The binder covers a stretch of β-sheet on a lipocalin from Chironomini midges, a surface where exposed aliphatic and aromatic side chains lie among polar and acidic ones.

Target sequence: MKNWWKFFVVVFPLHYCLAQQPILGGCGEPCRNRDVVMTNDKVLGVWYLHASIPRFYEEDMKCTYVNITELGDNHLYFTKQEYNNVTNENRETYGAIEYTNEGATSFFYTDLMLPFDYQTVALTKDYWVLVTCNDCGFYSSDGAGLYTYVFTRLQYPPCDLNREVIEILKVCDIEKRYIVDQDQNNCPYC

Starting binder, a helical miniprotein of 88 residues: LSENELEEVYDRLTPKRQRKFDEYPDQIEAFKEYLLENRDFVDAALDSGDKKKALRKLYELGKKFQKKNPDVPEEIGFAMIVMLVALA

Co-folded model of the target and the binder:
Amino acid sequence: MKNWWKFFVVVFPLHYCLAQQPILGGCGEPCRNRDVVMTNDKVLGVWYLHASIPRFYEEDMKCTYVNITELGDNHLYFTKQEYNNVTNENRETYGAIEYTNEGATSFFYTDLMLPFDYQTVALTKDYWVLVTCNDCGFYSSDGAGLYTYVFTRLQYPPCDLNREVIEILKVCDIEKRYIVDQDQNNCPYC
Amino acid sequence: LSENELEEVYDRLTPKRQRKFDEYPDQIEAFKEYLLENRDFVDAALDSGDKKKALRKLYELGKKFQKKNPDVPEEIGFAMIVMLVALA
Repeated sequence: MKNWWKFFVVVFPLHYCLAQQPILGGCGEPCRNRDVVMTNDKVLGVWYLHASIPRFYEEDMKCTYVNITELGDNHLYFTKQEYNNVTNENRETYGAIEYTNEGATSFFYTDLMLPFDYQTVALTKDYWVLVTCNDCGFYSSDGAGLYTYVFTRLQYPPCDLNREVIEILKVCDIEKRYIVDQDQNNCPYC
Repeated sequence: LSENELEEVYDRLTPKRQRKFDEYPDQIEAFKEYLLENRDFVDAALDSGDKKKALRKLYELGKKFQKKNPDVPEEIGFAMIVMLVALA
């Protein structure tokens, strides 16, 4: 049986630009907030998705969280749990993370077959913020799109966390109007 | 473990990572040969049904290769290992 969704992902590279925060020109230098120091002990454990600029295949998901465990230095294993609010099914995915101490953070998903390359721009005891930029084509005139994940340790973090995170994202040219809050309420966990 | 499965790993990489792999053709070929020489171990790890344990076992195998071949970038070996677990 063919992995039809794999071809679907390959055929629609422009979807990253159509549904997300567009920028004119190509992806220049990414976010300037680069003083992050990543280590295993800061990333291990459970993180809840608090907010994101979602890719189109993430738009129907709620109650997303990851559980991260150690493989080796700068290499991690993760599981991701989420609920599809349209199909009413739980989805569990597995993968690995490779990162540099400077915050380059690559997610490898075992079911999607494509790595996703992010930059960690903040990592504290309470939140983990990642940003990426994807070009829409080969030329800067084709445009680009910005994406973010905001993970929190608490499923229901205090409201003042949002102000800290919004200021961090503003430095990265991420506009609040494109950010979608993840629904973490009434989670039908199995 | 077969040569076709190892070629499929390359085909599933992003264009950016494919370009990175293309910079180290001899090293990648050596790593493929190493995995094939250890195919019984690789197959046992992948057939265990525990993806976390499989990834840990293959990660350790990759570290042994890296120790013998320090000129191979670690990120290339790791990508191959994770994609092999994905194919299983």

At the start, binder helix 4 lies over target Leu71, His75 and Tyr77, helix 5 over target Ala96, Phe108 and Met113, and helix 2 reaches target Ser106 and Asp117. All structures and binding effects here are computed, not measured. Each variant is made from and compared with the parent, meaning the best design so far.

What effect does E8Y/K52Q have on the binder's affinity for the target?

Prediction: No discernible effect is expected. In binder helix 1, Tyr8 reaches target Met113, whereas Glu8 had no lasting contact. In helix 4, Gln52 rests on target Tyr77 as lysine did. The added contact brings no net benefit, and the starting design remains the parent.

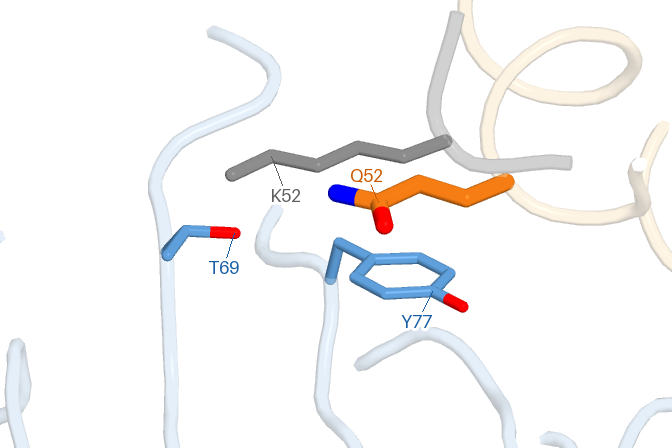
K52Q is shown near target Thr69 and Tyr77, with the old side chain gray, the new one orange and target residues blue. Dashes in these pictures mark polar contacts in a single prediction; the text counts only contacts that most of the models share.

Would K67E tighten or loosen the grip on the target?

Prediction: Neither, likely. Binder position 67, in helix 4, makes no stable contact with the target as lysine or glutamate, which may be why reversing its charge matters little. The parent stays.

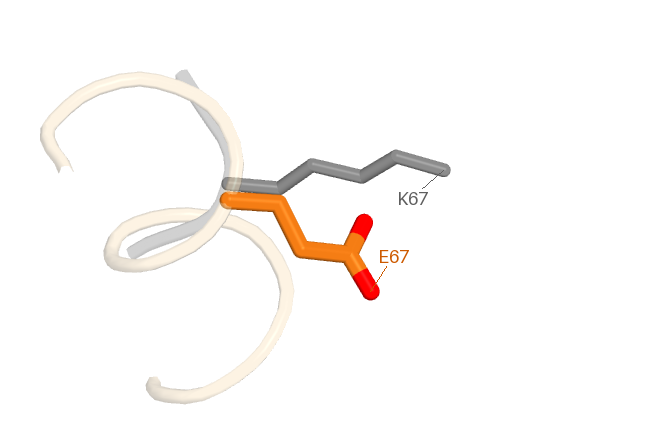
K67E is shown with no target residue near enough to draw.

In which direction does K16Q/E75Q/F78Y shift affinity?

Prediction: Sharply downward, and the variant cannot be placed reliably on the target. In the parent, helix 5's Phe78 nestles among target Leu71, His75, Ala96, Glu98 and Phe108, while binder Glu75 only grazes target Glu98 and binder Lys16 has no steady partner. Burying a tyrosine hydroxyl may be costly, though that substitution is not isolated.

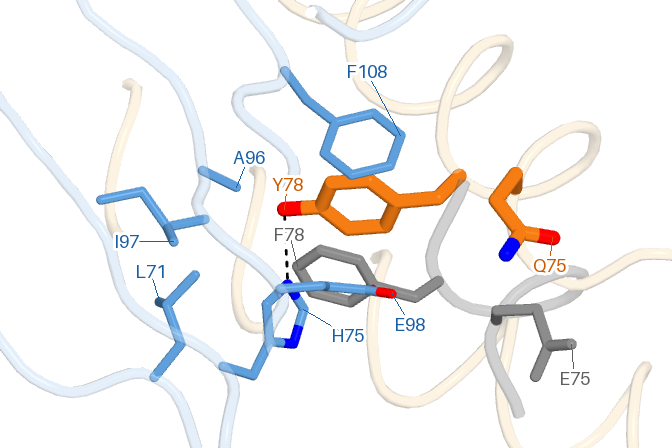
F78Y and E75Q are shown with target Leu71, His75, Ala96, Glu98 and Phe108.

How does K52E affect affinity for the target?

Prediction: Computed affinity increases. Binder Glu52 lies against target Tyr77, as lysine did, and the gains appear elsewhere: binder Arg56 hydrogen-bonds to target Thr69, and binder Phe78 meets target Ile97. One helical turn from Arg56, a negative charge may help orient the arginine. This variant becomes the parent.

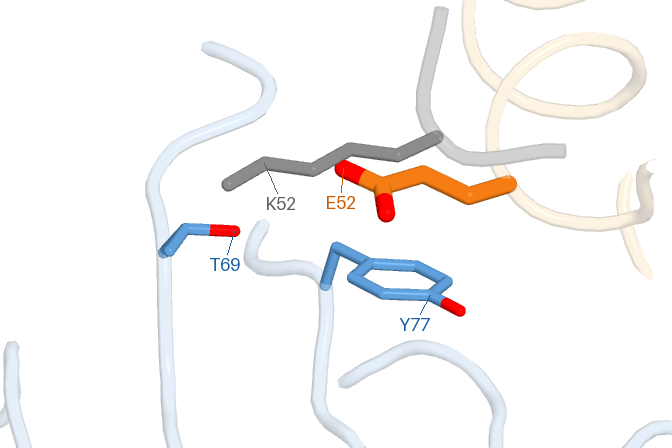
K52E is shown beside target Thr69 and Tyr77.

Would A79S/A86I/L87M, all in helix 5, strengthen or weaken the hold?

Prediction: Strengthen it. Binder Ala86 touched target Thr110, and the larger Ile86 also reaches target Phe108. Binder Ser79 only brushes that ring, where alanine sat against it, and position 87 stays off the target. Better hydrophobic coverage by isoleucine is a plausible cause, but the credit cannot be divided. All three are carried forward.

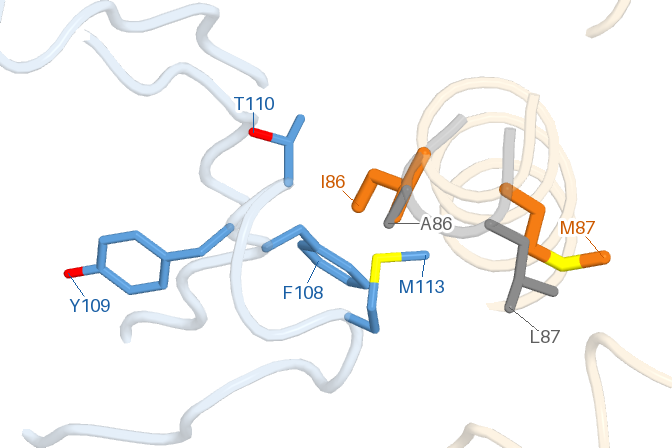
A86I and L87M are shown with target Phe108, Tyr109, Thr110 and Met113.

Which way does R12F/I86Y move affinity?

Prediction: Downward; affinity likely drops. In binder helix 1, Arg12 leaned on target Trp5, while Phe12 merely skims target Leu114 and Pro115. Binder Tyr86 keeps target Thr110 but trades Phe108 for Asp111 and Leu112, and binder Phe78 loses target Ile97. Tyrosine may be a poor fit for the isoleucine's space. Neither substitution is kept.

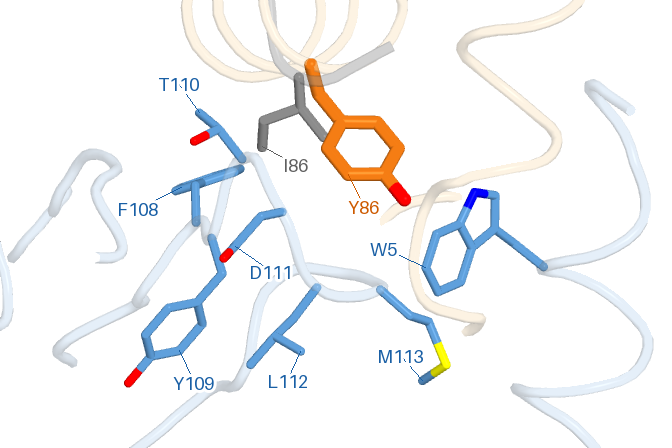
I86Y is shown with target Trp5 and the stretch from Phe108 to Met113.

What does E52K/R56L do to affinity?

Prediction: Modelled affinity decreases. Binder Arg56 hydrogen-bonded to target Thr69 and the backbone of Glu70. Leucine can do neither and retains only the contact with target Leu71. Binder Lys52 stays on target Tyr77 and picks up a bond to Thr69, apparently too little compensation, while binder Phe78 loses target Ile97. The parent stands.

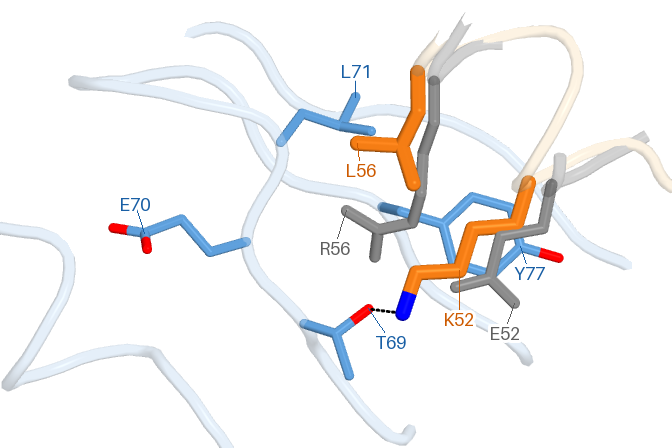
R56L and E52K are shown with target Thr69, Glu70, Leu71 and Tyr77.

Would R17K/E52K/E75P tighten or loosen the grip?

Prediction: Loosen it greatly, leaving no dependable bound arrangement. In the parent, helix 2's Arg17 forms a salt bridge with target Glu98, hydrogen-bonds to Ser106 and touches Pro115. E52K undoes an earlier gain, and proline at the peripheral position 75 could disturb helix 5. The share of each substitution is unknown.

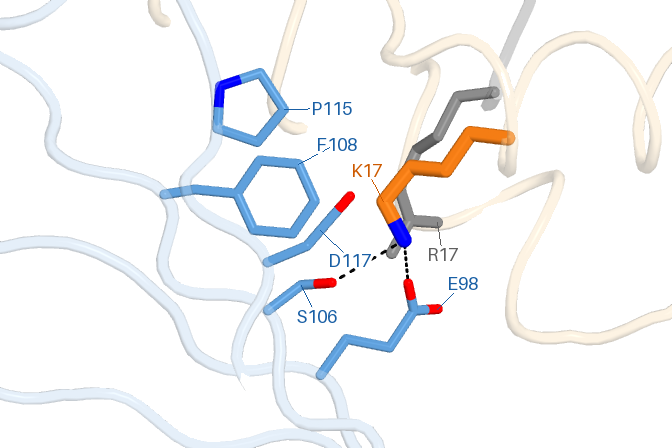
R17K is shown with target Glu98, Ser106, Phe108, Pro115 and Asp117.

In which direction does E52K/I76F/S79A shift affinity?

Prediction: Steeply downward. Binder Lys52 still meets target Tyr77, binder Ala79 settles back on target Phe108, and position 76 has no stable target contact either way. Binder Arg56 exchanges its bond to target Thr69 for one to the Leu71 backbone, and binder Phe78 loses target Ile97. Removing Glu52 probably contributes, but these modest changes do not explain so large a fall.

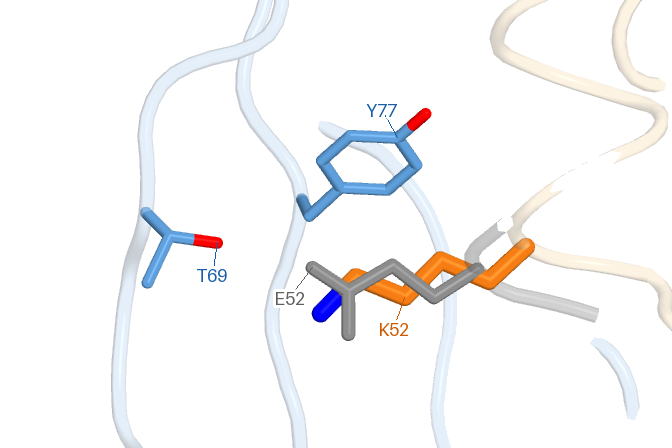
E52K is shown next to target Thr69 and Tyr77.

What effect does R17Y/L55Y/I86M have on affinity?

Prediction: A large decrease is expected. Binder Tyr17 hydrogen-bonds to target Asp117 but lacks arginine's links to Glu98 and Ser106. In helix 4, Tyr55 extends beyond target Leu71 and Tyr77 to Gly95 and Ala96, while binder Met86 leaves target Phe108 for Tyr109. Binder Arg56, Phe78 and Val82 lose target Thr69, Ile97 and Ala96 respectively, suggesting that added bulk displaces useful contacts.

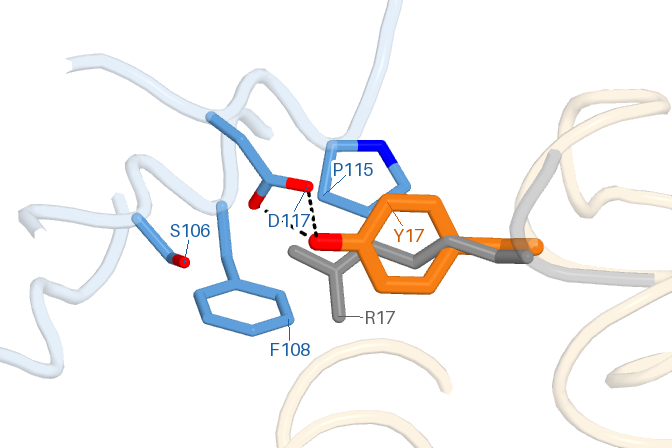
R17Y is shown with target Ser106, Phe108, Pro115 and Asp117, the parent overlaid on the variant's pose.

Would E8R/L13I/Y59I strengthen or weaken the hold?

Prediction: Weaken it severely, with no trustworthy placement on the target. Binder Glu8 and the loop residue Leu13 made only glancing contacts, whereas Tyr59 in helix 4 covered target Leu71, Gly72 and His75 and hydrogen-bonded to the histidine. Isoleucine has neither ring nor hydroxyl, making Y59I the likeliest cause.

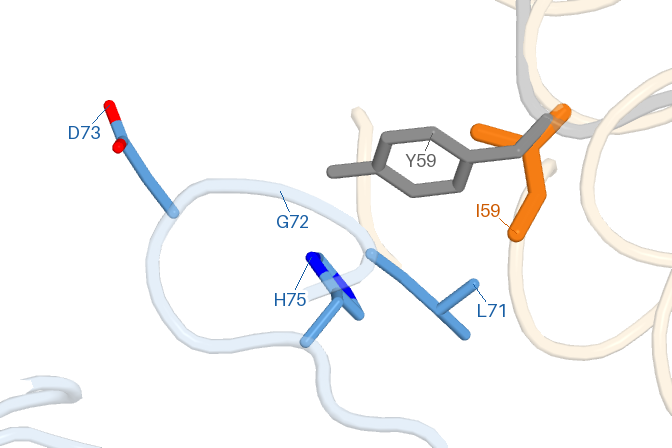
Y59I is shown with target Leu71, Gly72, Asp73 and His75.

Which way does R17D/I86D move affinity?

Prediction: Far downward, and the modelled complex becomes uncertain. One aspartate replaces the binder arginine paired with target Glu98, probably turning attraction into repulsion. The other puts a charge where binder Ile86 covered target Phe108 and Thr110, a setting in which a carboxylate would likely lose water without gaining a partner.

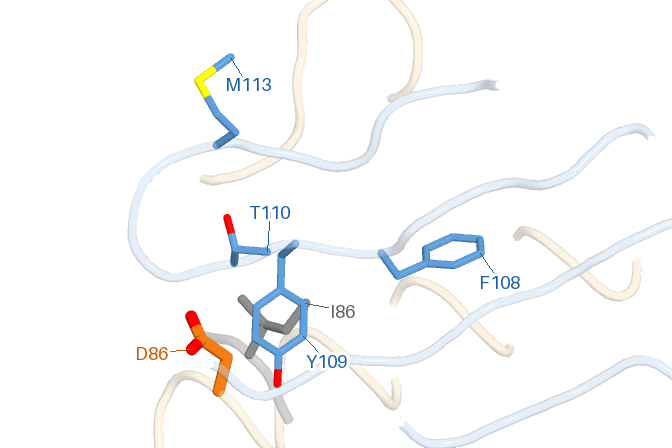
I86D is shown with target Phe108, Tyr109, Thr110 and Met113.

How does L13I/F78W/V82I affect affinity?

Prediction: Computed affinity falls greatly, and no clear binding mode emerges. Binder Phe78 and Val82, a turn apart in helix 5, share target Ala96 and Phe108, while binder Leu13 hardly reaches target Leu114. Enlarging both helix residues may overfill a snug junction.

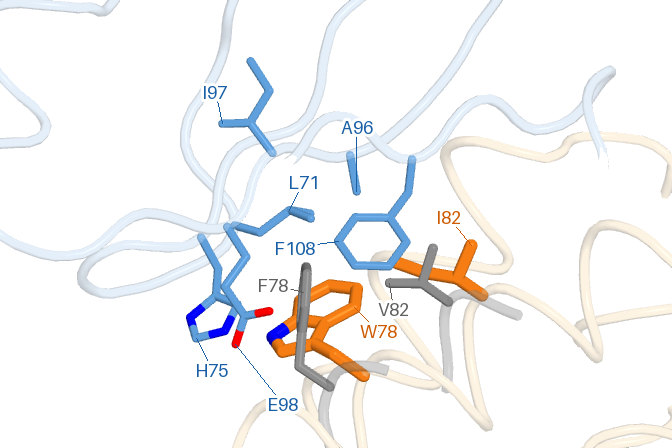
F78W and V82I are shown with target Leu71, His75, Ala96, Ile97, Glu98 and Phe108.

Would E52F/L55W/F78V tighten or loosen the grip?

Prediction: Loosen it greatly; the binder finds no convincing position. Large rings replace binder Glu52 and Leu55, both of which lay on target Tyr77, while valine is probably too short to span target Leu71 and Phe108 as binder Phe78 did. Crowding in one place and a cavity in another could both contribute.

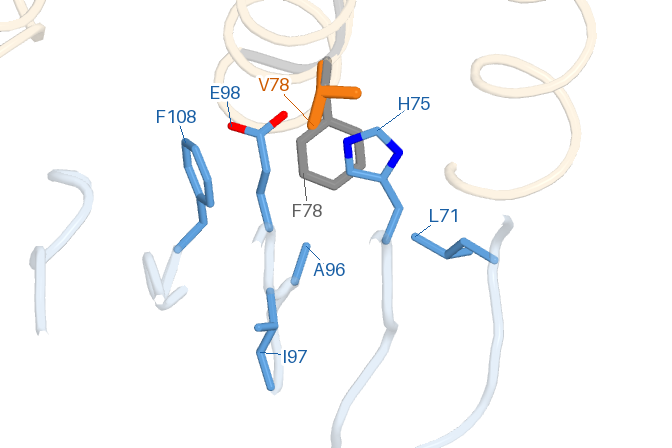
F78V is shown with target Leu71, His75, Ala96 and Phe108, the variant overlaid on the parent's pose.

In which direction does L13N/F78M shift affinity?

Prediction: Strongly downward, without a reliable complex to inspect. Methionine is hydrophobic but lacks the flat, rigid ring that binder Phe78 sets among target Leu71, His75 and Phe108. Shape may therefore matter here, although polar Asn13 could also unsettle the binder's loop.

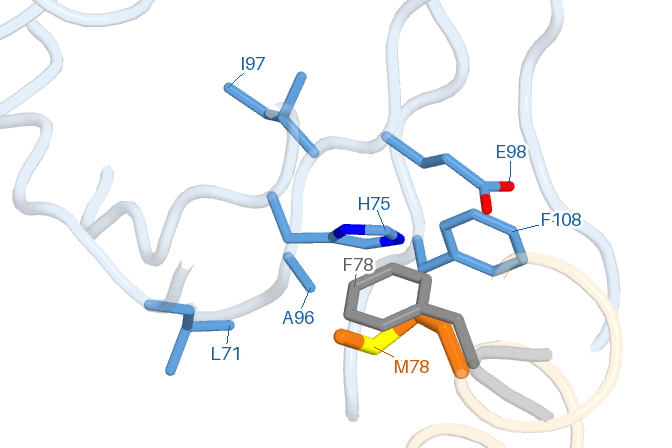
F78M is shown among target Leu71, His75, Ala96, Ile97, Glu98 and Phe108.

What does E52I do to affinity?

Prediction: Affinity is expected to decrease. Binder Ile52 touches target Tyr94 as well as Tyr77, but the binder shifts. Its Arg12 gains target Met113, while its Lys51 leaves target Tyr94 and its Arg56 loses target Thr69 and Leu71. This supports the idea that glutamate helps by positioning its neighbors. The parent is retained.

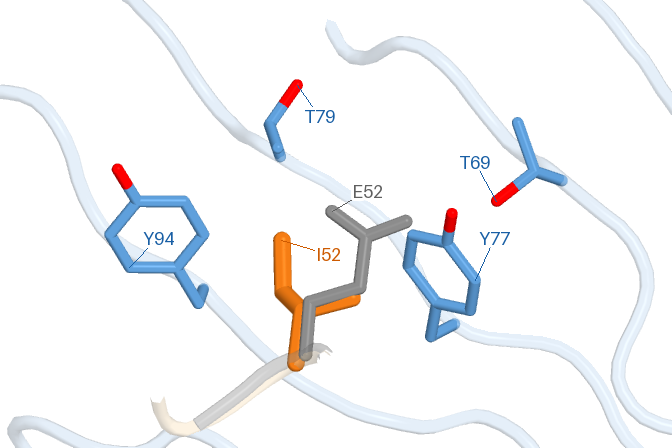
E52I is shown with target Thr69, Tyr77, Thr79 and Tyr94.

Would R17K/I28V strengthen or weaken the hold?

Prediction: Strengthen it. Binder Lys17 keeps the hydrogen bond to target Ser106, moves the salt bridge from Glu98 to Asp117, and rests on Phe108 instead of Pro115. Binder Arg12 now lies against target Met113 and Leu114 and bonds to the Met113 backbone. Position 28, in helix 3, stays off the target, though an indirect contribution is possible. Both substitutions enter the parent, and the earlier loss with R17K/E52K/E75P now seems more likely due to the other two.

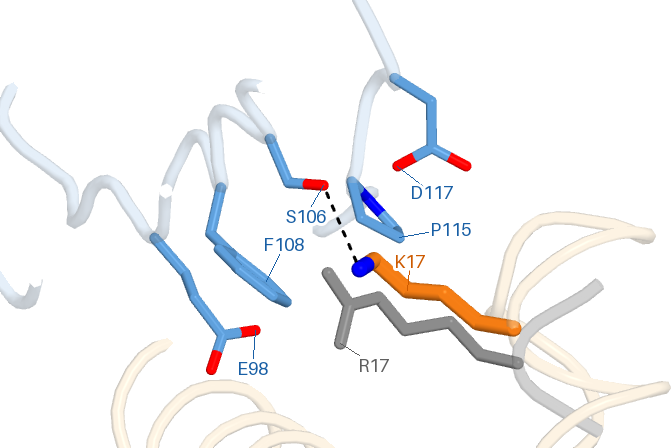
R17K is shown among target Glu98, Ser106, Phe108, Pro115 and Asp117.

Which way does D11N/K20L/E33Q move affinity?

Prediction: Neither way; affinity is likely unchanged. These binder positions, in helices 1, 2 and 3, have no persistent target contact before or after. Binder Arg12 loses its packing against target Met113 at no evident cost, and the parent stays.

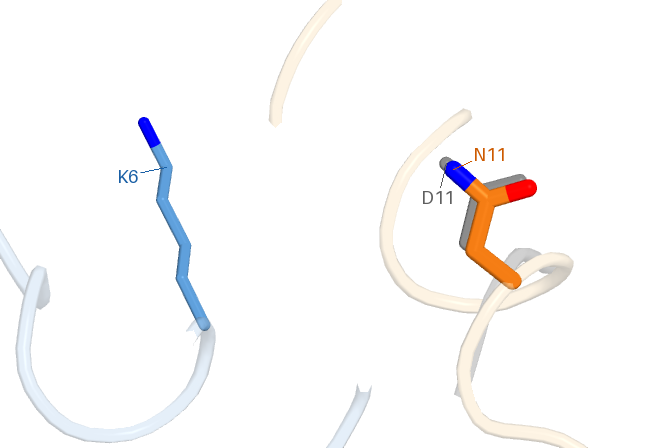
D11N is shown with target Lys6.

The best design overall carries R17K/I28V/K52E/A79S/A86I/L87M and is predicted to bind far better than the start, with a confidently modelled interface.

Final sequence: LSENELEEVYDRLTPKKQRKFDEYPDQVEAFKEYLLENRDFVDAALDSGDKEKALRKLYELGKKFQKKNPDVPEEIGFSMIVMLVIMA

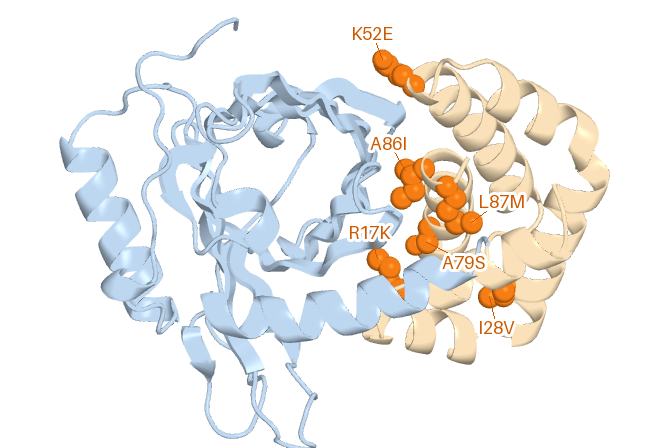
The final complex is shown with the target pale blue, the binder pale orange and side chains that differ from the start as orange spheres.

Against this target, the predictions favor a closely fitted hydrophobic center. Binder Phe78 and Val82 cover target Ala96 and Phe108, while binder Leu55 and Tyr59 cover target Leu71, the tyrosine also bonding to target His75. Binder Met83 and Ile86 extend the patch toward target Pro115, Thr110 and Met113. Every variant replacing Phe78, Leu55 or Tyr59 fares far worse, and tyrosine, methionine or aspartate in place of Ile86 accompanies a loss, though each comes with other substitutions.

Around that center, the predictions favor glutamate at binder position 52, arginine at 56 to hydrogen-bond with target Thr69 and Glu70, and a positive side chain at 17, lysine in the best design, facing target Ser106 and Asp117. They argue against extra bulk in the center, acidic residues at binder positions 17 and 86, and hydrophobic replacements for binder Glu52 or Arg56. Added contacts appear to be of little value when they displace established ones.